# Changing a nanobody's interface with a bacterial fatty-acid-CoA ligase

The target was a bacterial long-chain-fatty-acid-CoA ligase, possibly a single domain of it. The nanobody's site comprised a helix, the loop leading into it and a loop near the N-terminus.

Target sequence: MEEFLHQHQTIKEVQVIGVPDQKYGEEVMAWIILKDGVQVSEDELKAYCKGQIATYKIPKYWKFVSEFPTTVTGKVRKVEMRDISAKELGLTQRK

Starting nanobody: QVQLQESGGGLVQAGGSLRLSCAASGTISKYAMLGWYRQAPGKEREFVATILSSGVTNYADSVKGRFTISRDNAKNTVYLQMNSLKPEDTAVYYCAVVEPGDDGEMYWGQGTQVTVSS

Folding the sequences together gives this model.
């Protein structure tokens, strides 16, 4: 998924993460950094995917950001991205 | 429901050019994506080119630099300019549109044959 999305001319960086899903474990989420000066919507990117990959592979959730959370050495913090996304979308399992 | 009608296909010699048109029965500016796909005999349908509602274009690697997608919203028409044609470009070419949103449908034209002879 990341390699496919990274081929889109508008995308500077992409990270695909899993987020909680109550029914079947996890759902796919994309965090996107767009190239400077580019304007493209979530609907446009989803439409681009529909013509090229199976619908079930298309990320259910999308977040557009200017940067990813990283360690001091520059590694992407996917666990933090999952936690941020789950909180923002209300996907935590806390009752 | 939109109807899409492709035209401009035909027989052309290698190195030649063709311009495909896709006339839509309704307003094309409402779709999130307009695109061209192709299917050669015995192969799966493959992506050729897209133009998003924002105007952003993307191309398959095999056609980059040779093919150009464009649109005319006033005429509700999508175009594919095909230059420097090769025998491997021989296929039925389909135009398609995708509605915005998670439940948006994808609609296809009937196709137009392009045959490139050596």
């Amino acid at each position: 998924m990341e390699e496919f999305l990274h081929q889109h001319q508008t995308i500077k960086e992409v990270q695909v993460i899993g987020v909680p899903d109550q029914k079947y474990g996890e759902e796919v989420m994309a965090w996107i950094i767009l190239k400077d000066g580019v304007q493209v919507s979530e609907d446009e990117l989803k439409a681009y995917c529909k013509g090229q990959i199976a619908t079930y592979k298309i990320p259910k959730y999308w977040k557009f950001v200017s940067e990813f959370p990283t360690t001091v050495t520059g590694k992407v913090r996917k666990v933090e991205m999952r936690d941020i996304s789950a909180k923002e979308l209300g996907l935590t399992q806390r009752k | 429901q939109v109807q899409l009608q492709e035209s401009g296909g035909g027989l052309v010699q290698a190195g030649g050019s063709l311009r495909l048109s896709c006339a839509a029965s309704g307003t094309i500016s409402k779709y999130a994506m307009l695109g061209w796909y192709r299917q050669a005999p015995g192969k799966e349908r493959e992506f050729v080119a897209t133009i998003l509602s924002s105007g952003v274009t993307n191309y398959a690697d095999s056609v980059k630099g040779r093919f150009t997608i464009s649109r005319d919203n006033a005429k509700n028409t999508v175009y594919l300019q095909m230059n420097s044609l090769k025998p491997e470009d021989t296929a039925v070419y389909y135009c398609a549109v995708v509605e915005p949103g998670d439940d948006g449908e994808m609609y296809w034209g009937q196709g137009t044959q392009v045959t490139v002879s050596s």

All structures and outcomes were computed by a predictive model, not measured. Numbering is sequential along each chain, with no antibody scheme. Every change was in the binder, and each mutant was compared with the working design, the best up to that point.

## Along the target helix

The first mutant was Thr50Lys/Val98Ala/Pro100Asp. Thr50 had grazed target Tyr48, while Val98 and Pro100 rested against target Ala47 and Asp43. With these changes, the target was predicted to be held far more weakly. No reliable pose emerged, so contacts could not explain the loss.

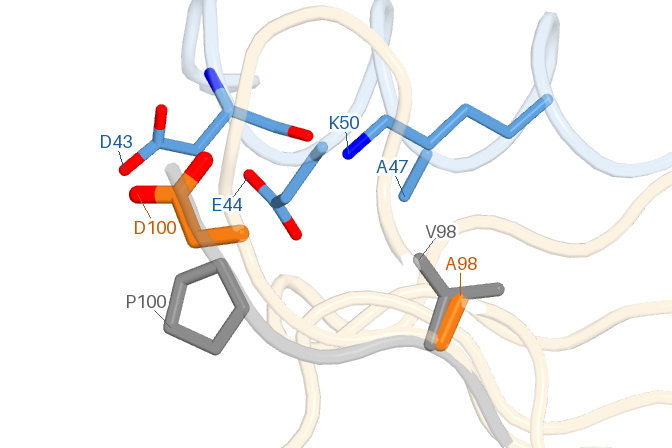
Pro100Asp and Val98Ala are overlaid on the earlier pose near target Asp43 and Ala47, with old side chains gray, new ones orange and target residues blue. In every panel, a dashed line is a polar contact in that particular model; only those that persist from model to model count as bonds in the text.

Ala32Gln/Leu52Ser replaced an alanine that brushed the helix and a leucine lying against target Glu44. Relative to the working design, it was predicted to bind worse. Its placement was uncertain, and neither change could be singled out.

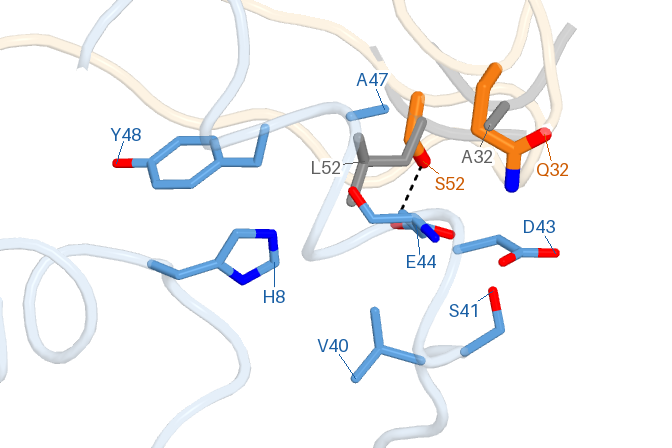
Ala32Gln and Leu52Ser are shown with target Asp43, Glu44 and Ala47.

## CDR2 between helix and loop

In Leu52Ala/Thr57Leu, the old leucine had touched target Glu44, and the threonine's backbone had hydrogen-bonded to target Gln9. When introduced, the pair improved predicted binding and was carried forward. Both contacts persisted, and binder Met33, Asn58 and Met106 gained packing against target Tyr48, Gln9 and Lys50, respectively, suggesting that the interface had resettled.

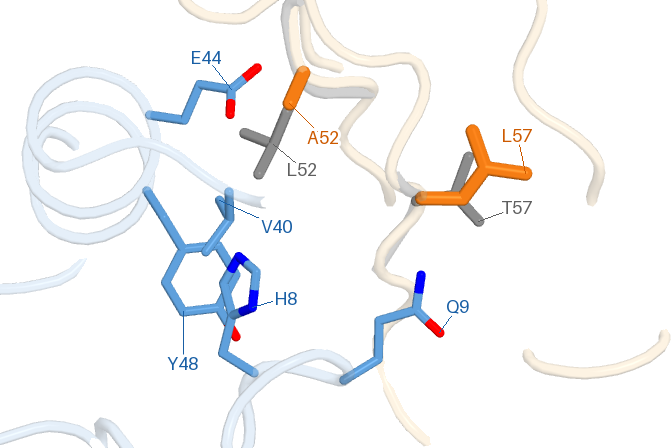
Leu52Ala and Thr57Leu are shown with target Gln9 and Glu44.

Ala52Leu/Ser53Arg/Asn58Glu came next. Ala52 had touched target Glu44, Ser53 had hydrogen-bonded to it, and Asn58 had bonded to target His8 and the Gln9 backbone. The trio seemed to help binding in the model and became the working design. Arg53 formed a salt bridge with target Asp43 and a hydrogen bond with target Ser41, while Glu58 traded the His8 bond for another to Gln9. A positive charge plausibly suited the helix's acidic start.

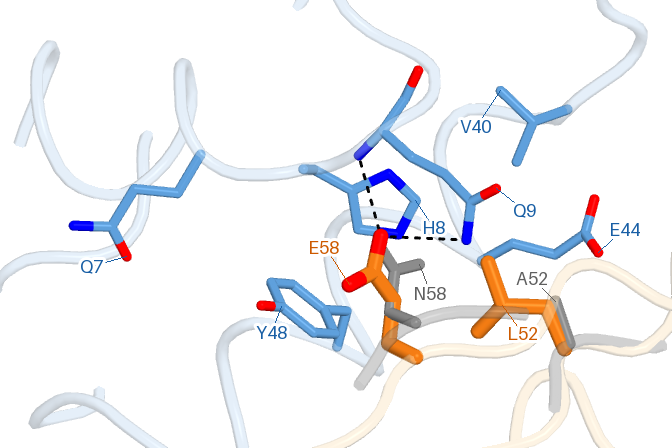
Asn58Glu and Ala52Leu are shown with target His8, Gln9, Glu44 and Tyr48.

Arg53Ser/Glu58Asn reverted the residues bonded to target Ser41, Asp43 and Gln9. Once this was done, the binder was expected to grip more loosely than the working design. The salt bridge and the bonds to the Ser41 and Gln9 side chains disappeared, and restored bonds to target Glu44 and His8 apparently did not compensate.

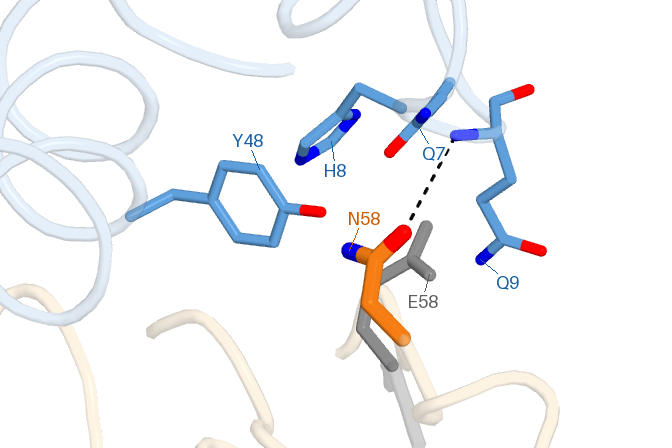
Glu58Asn is shown with target His8, Gln9 and Tyr48.

In Ser54Gln/Val98Asn/Pro100Arg, the serine had hydrogen-bonded to target Glu44, the valine had covered target Ala47, and the proline had skimmed target Asp43. With these changes, the predicted hold was far weaker. There was no dependable pose, though a polar asparagine may have been a poor partner for Ala47's methyl group.

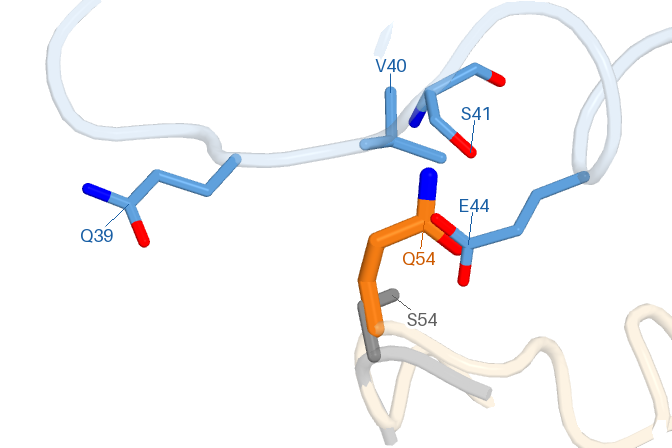
Ser54Gln is overlaid on the earlier pose near target Gln39 and Glu44.

Ala32Val/Glu58Ile replaced an alanine against target Asp43 and Glu44 and a glutamate bonded to target Gln9. Relative to the working design, computed binding was worse. Ile58 kept the packing but could not make side-chain hydrogen bonds, and binder Arg53 lost its links to target Ser41 and Asp43. Either loss could have mattered.

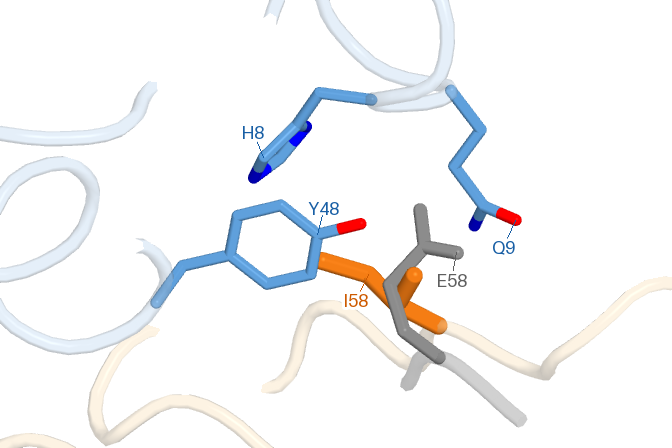
Glu58Ile is shown with target His8, Gln9 and Tyr48.

Leu52Lys/Ser54Arg/Glu58Tyr altered two contacts with target Glu44 and the residue bonded to target Gln9. When introduced, it severely impaired predicted binding. The model could not place the binder with confidence, but adding positive charges near an acid was evidently no guarantee of a fit.

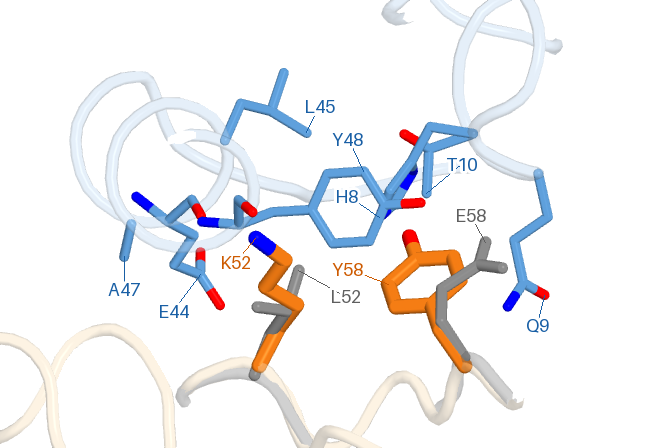
Glu58Tyr and Leu52Lys are overlaid on the earlier pose near target His8, Gln9, Glu44 and Tyr48.

## The acidic patch and its surroundings

Arg53Tyr changed only the residue linked to target Ser41, Asp43 and Glu44. It seemed to hurt modelled binding. Tyrosine retained the packing and backbone bond at Glu44 but lost the other two links, suggesting that arginine's charged, hydrogen-bonding tip offered more than bulk did.

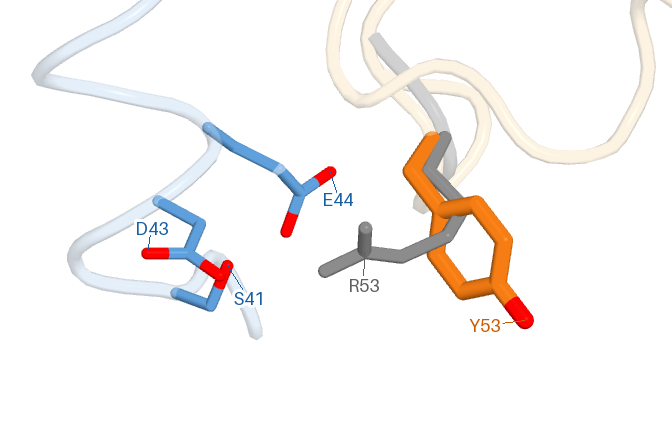
Arg53Tyr is shown with target Ser41, Asp43 and Glu44.

Leu52Lys/Arg53Leu/Met106Tyr replaced the leucine on target Glu44, the arginine paired with target Asp43, and a methionine against target Lys50 and Gly51. Once these changes were made, the expected grip was far looser. No trustworthy pose resulted, although leucine could not have preserved the salt bridge.

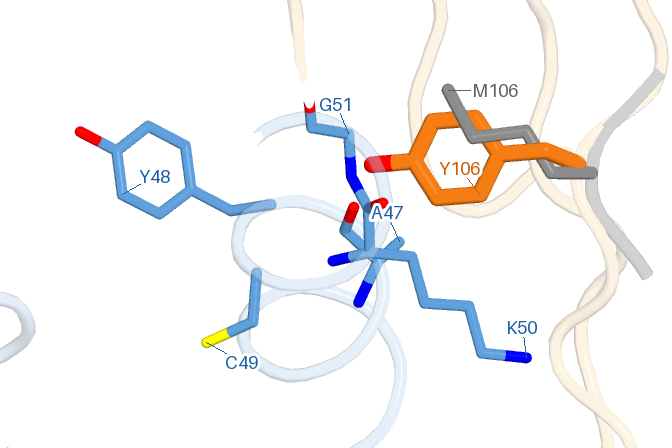
Met106Tyr is overlaid on the earlier pose near target Lys50 and Gly51.

Ala32Asn/Glu58Leu changed the alanine beside target Asp43 and Glu44 and the glutamate bonded to target Gln9. With this pair, the target was predicted to be held much more weakly. Leu58 packed without hydrogen bonds, and binder Arg53 and Gly101 lost their bonds to Asp43. As with valine, a larger residue at position 32 may have disturbed its neighbours.

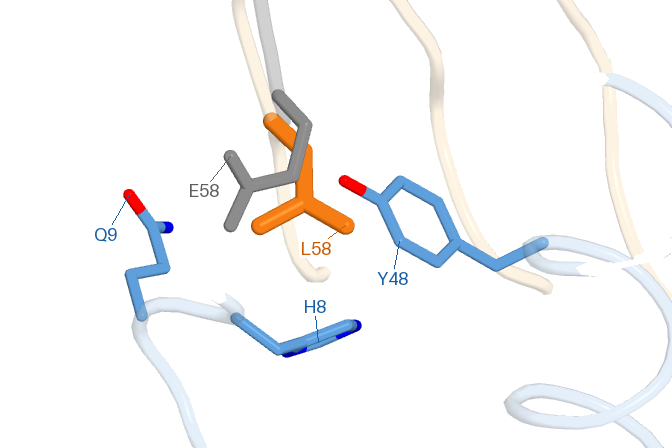
Glu58Leu is shown with target His8, Gln9 and Tyr48.

In Ser54Ala/Val56Asn/Gly104Gln, the serine had bonded to target Glu44, the valine had touched target Gln9 and Thr10, and the glycine's backbone had bonded to target Lys50. Relative to the working design, predicted binding was about the same, and the mutant was not kept. Asn56 reached the backbone of target Gln39, and Gln104 that of target Asp43 and Ala47. Lost side-chain bonds from binder positions 54 and 58 may have offset these gains.

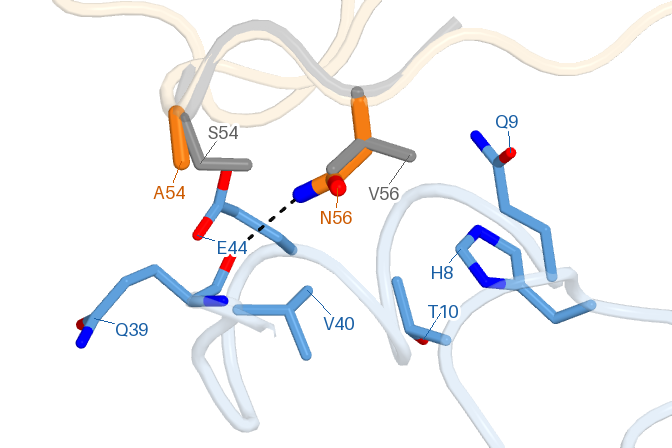
Val56Asn and Ser54Ala are shown with target Thr10, Gln39 and Glu44.

Arg53Tyr/Gly101Thr/Asp102Lys replaced two residues bonded to target Asp43 and an aspartate that paired with target Lys46 near target Glu42. When introduced, the changes impaired computed binding. Both salt bridges vanished, and Thr101 and Lys102 made only glancing contact. Arg53Tyr had been unfavourable alone, so the role of the other two remained unclear.

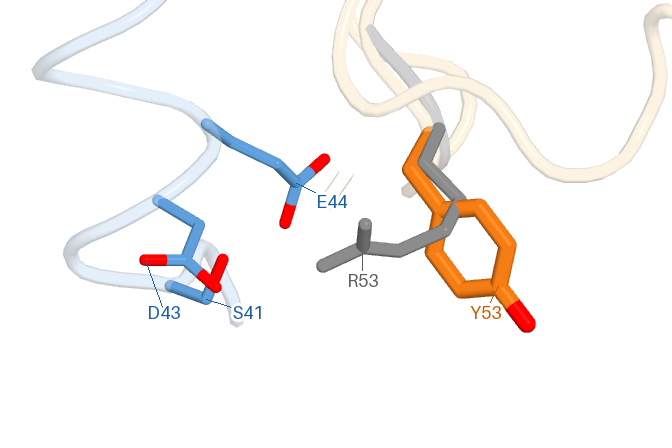
Arg53Tyr is shown with target Ser41, Asp43 and Glu44.

Arg53Ser/Met106Asp exchanged the arginine on target Asp43 and the methionine on target Lys50 and Gly51. It seemed to hurt predicted binding greatly. The pose was unresolved, but giving up both a salt bridge and a long nonpolar side chain was a plausible cause.

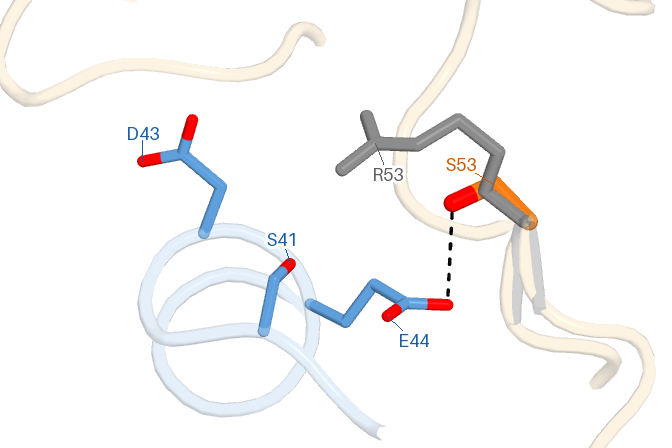
Arg53Ser is shown with target Ser41, Asp43 and Glu44.

Pro100Asp changed a CDR3 residue that only brushed target Asp43. Once it was made, the binder was expected to grip more loosely. Binder Asp100 and Asp102 both lay near Asp43, while binder Ala32 lost its packing and Arg53 its bond to target Ser41. Charge repulsion was a likely cause, perhaps alongside the loss of proline's rigidity.

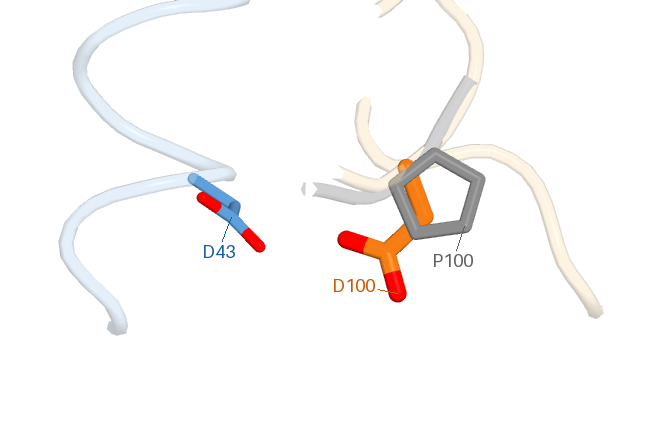
Pro100Asp is shown with target Asp43.

## The target loops and the start of the helix

In Ser54Gln/Leu57Phe, the serine had bonded to target Glu44 and the leucine's backbone to target Gln9. The target was predicted to be held about equally tightly, and the working design stayed unchanged. Gln54 preserved the Glu44 bonds and touched target Gln39. Phe57 kept the backbone bond, which probably depended little on the side chain.

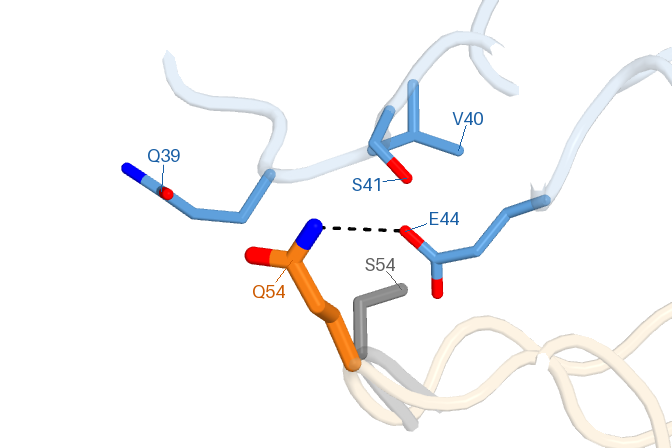
Ser54Gln is shown with target Gln39 and Glu44.

Glu58Asp shortened a side chain that lay against target His8, Gln9 and Tyr48 and bonded to Gln9. Relative to the working design, it was predicted to bind better and was adopted. Aspartate gave up the Gln9 backbone bond but hydrogen-bonded to the side chains of both His8 and Gln9. With charge unchanged, the shorter reach probably fitted this loop better.

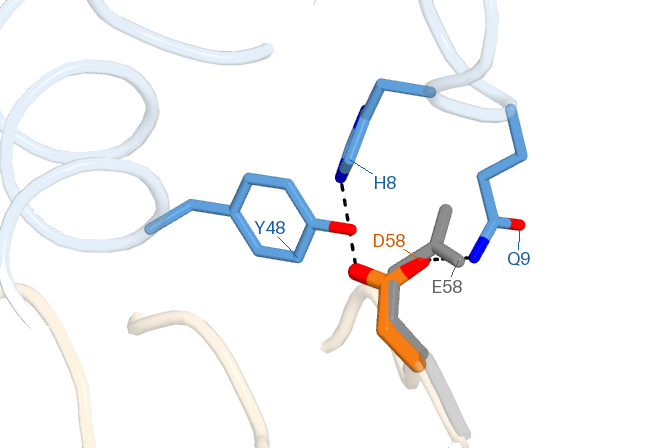
Glu58Asp is shown with target His8, Gln9 and Tyr48.

Leu52Phe/Leu57Thr/Val98Ile changed residues contacting target Glu44, Gln9 and Ala47, respectively. When introduced, it sharply impaired predicted binding. Larger side chains at 52 and 98 might have crowded the helix, but no reliable pose was available to check this.

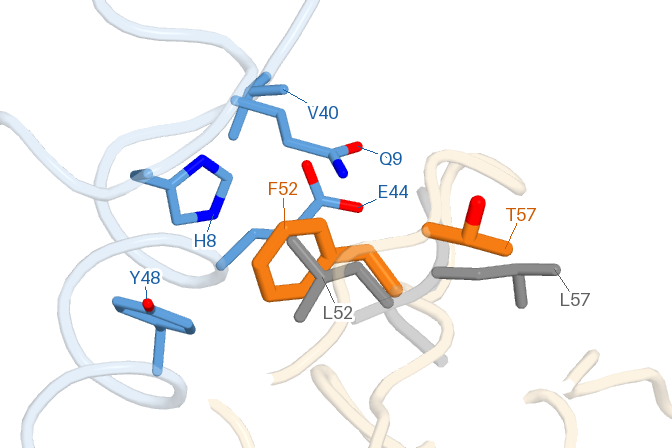
Leu52Phe and Leu57Thr are shown with target Gln9, Glu44 and Tyr48.

Ser54His/Asp102Asn replaced the serine bonded to target Glu44 and the aspartate close to target Glu42. The pair seemed to help modelled binding and was kept. His54 maintained the Glu44 bonds and packed against target Gln39 and Glu44, while Asn102 hydrogen-bonded to Glu42. Added packing, relief of repulsion or both could have been responsible.

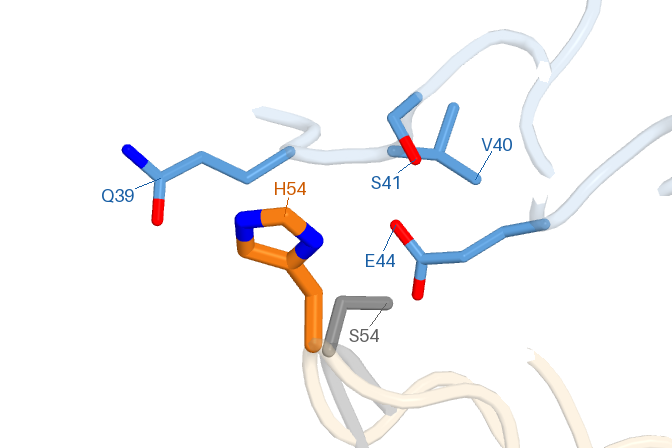
Ser54His is shown with target Gln39 and Glu44.

## The whole interface

That mutant was the best design overall and was predicted to bind far better than the start. It carried Ser53Arg/Ser54His/Thr57Leu/Asn58Asp/Asp102Asn.

Final nanobody: QVQLQESGGGLVQAGGSLRLSCAASGTISKYAMLGWYRQAPGKEREFVATILRHGVLDYADSVKGRFTISRDNAKNTVYLQMNSLKPEDTAVYYCAVVEPGNDGEMYWGQGTQVTVSS

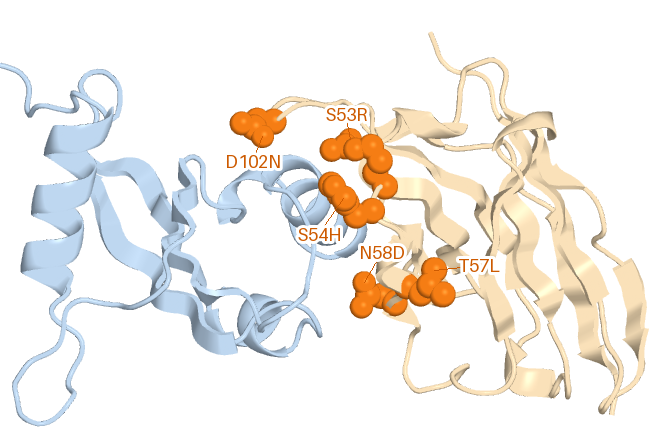
The final complex is shown with the target pale blue, the binder pale orange and side chains differing from the start as orange spheres.

The predictions favoured a binder anchored through CDR2. Single changes gave the clearest support to arginine at 53, facing target Ser41 and Asp43, and aspartate at 58, facing target His8 and Gln9. Histidine at 54 and neutral asparagine at 102 were favoured as a pair, although position 54 appeared tolerant, as did the backbone contact at 57.

The favoured design also kept a small Ala32 and nonpolar Leu52, Val98 and Met106 against the helix, though these positions were only tested in combinations. The predictions argued against losing Arg53 or placing an acid at 100 beside target Asp43. More tentatively, they disfavoured larger residues at 32, lysine or phenylalanine at 52, and hydrophobic side chains at 58.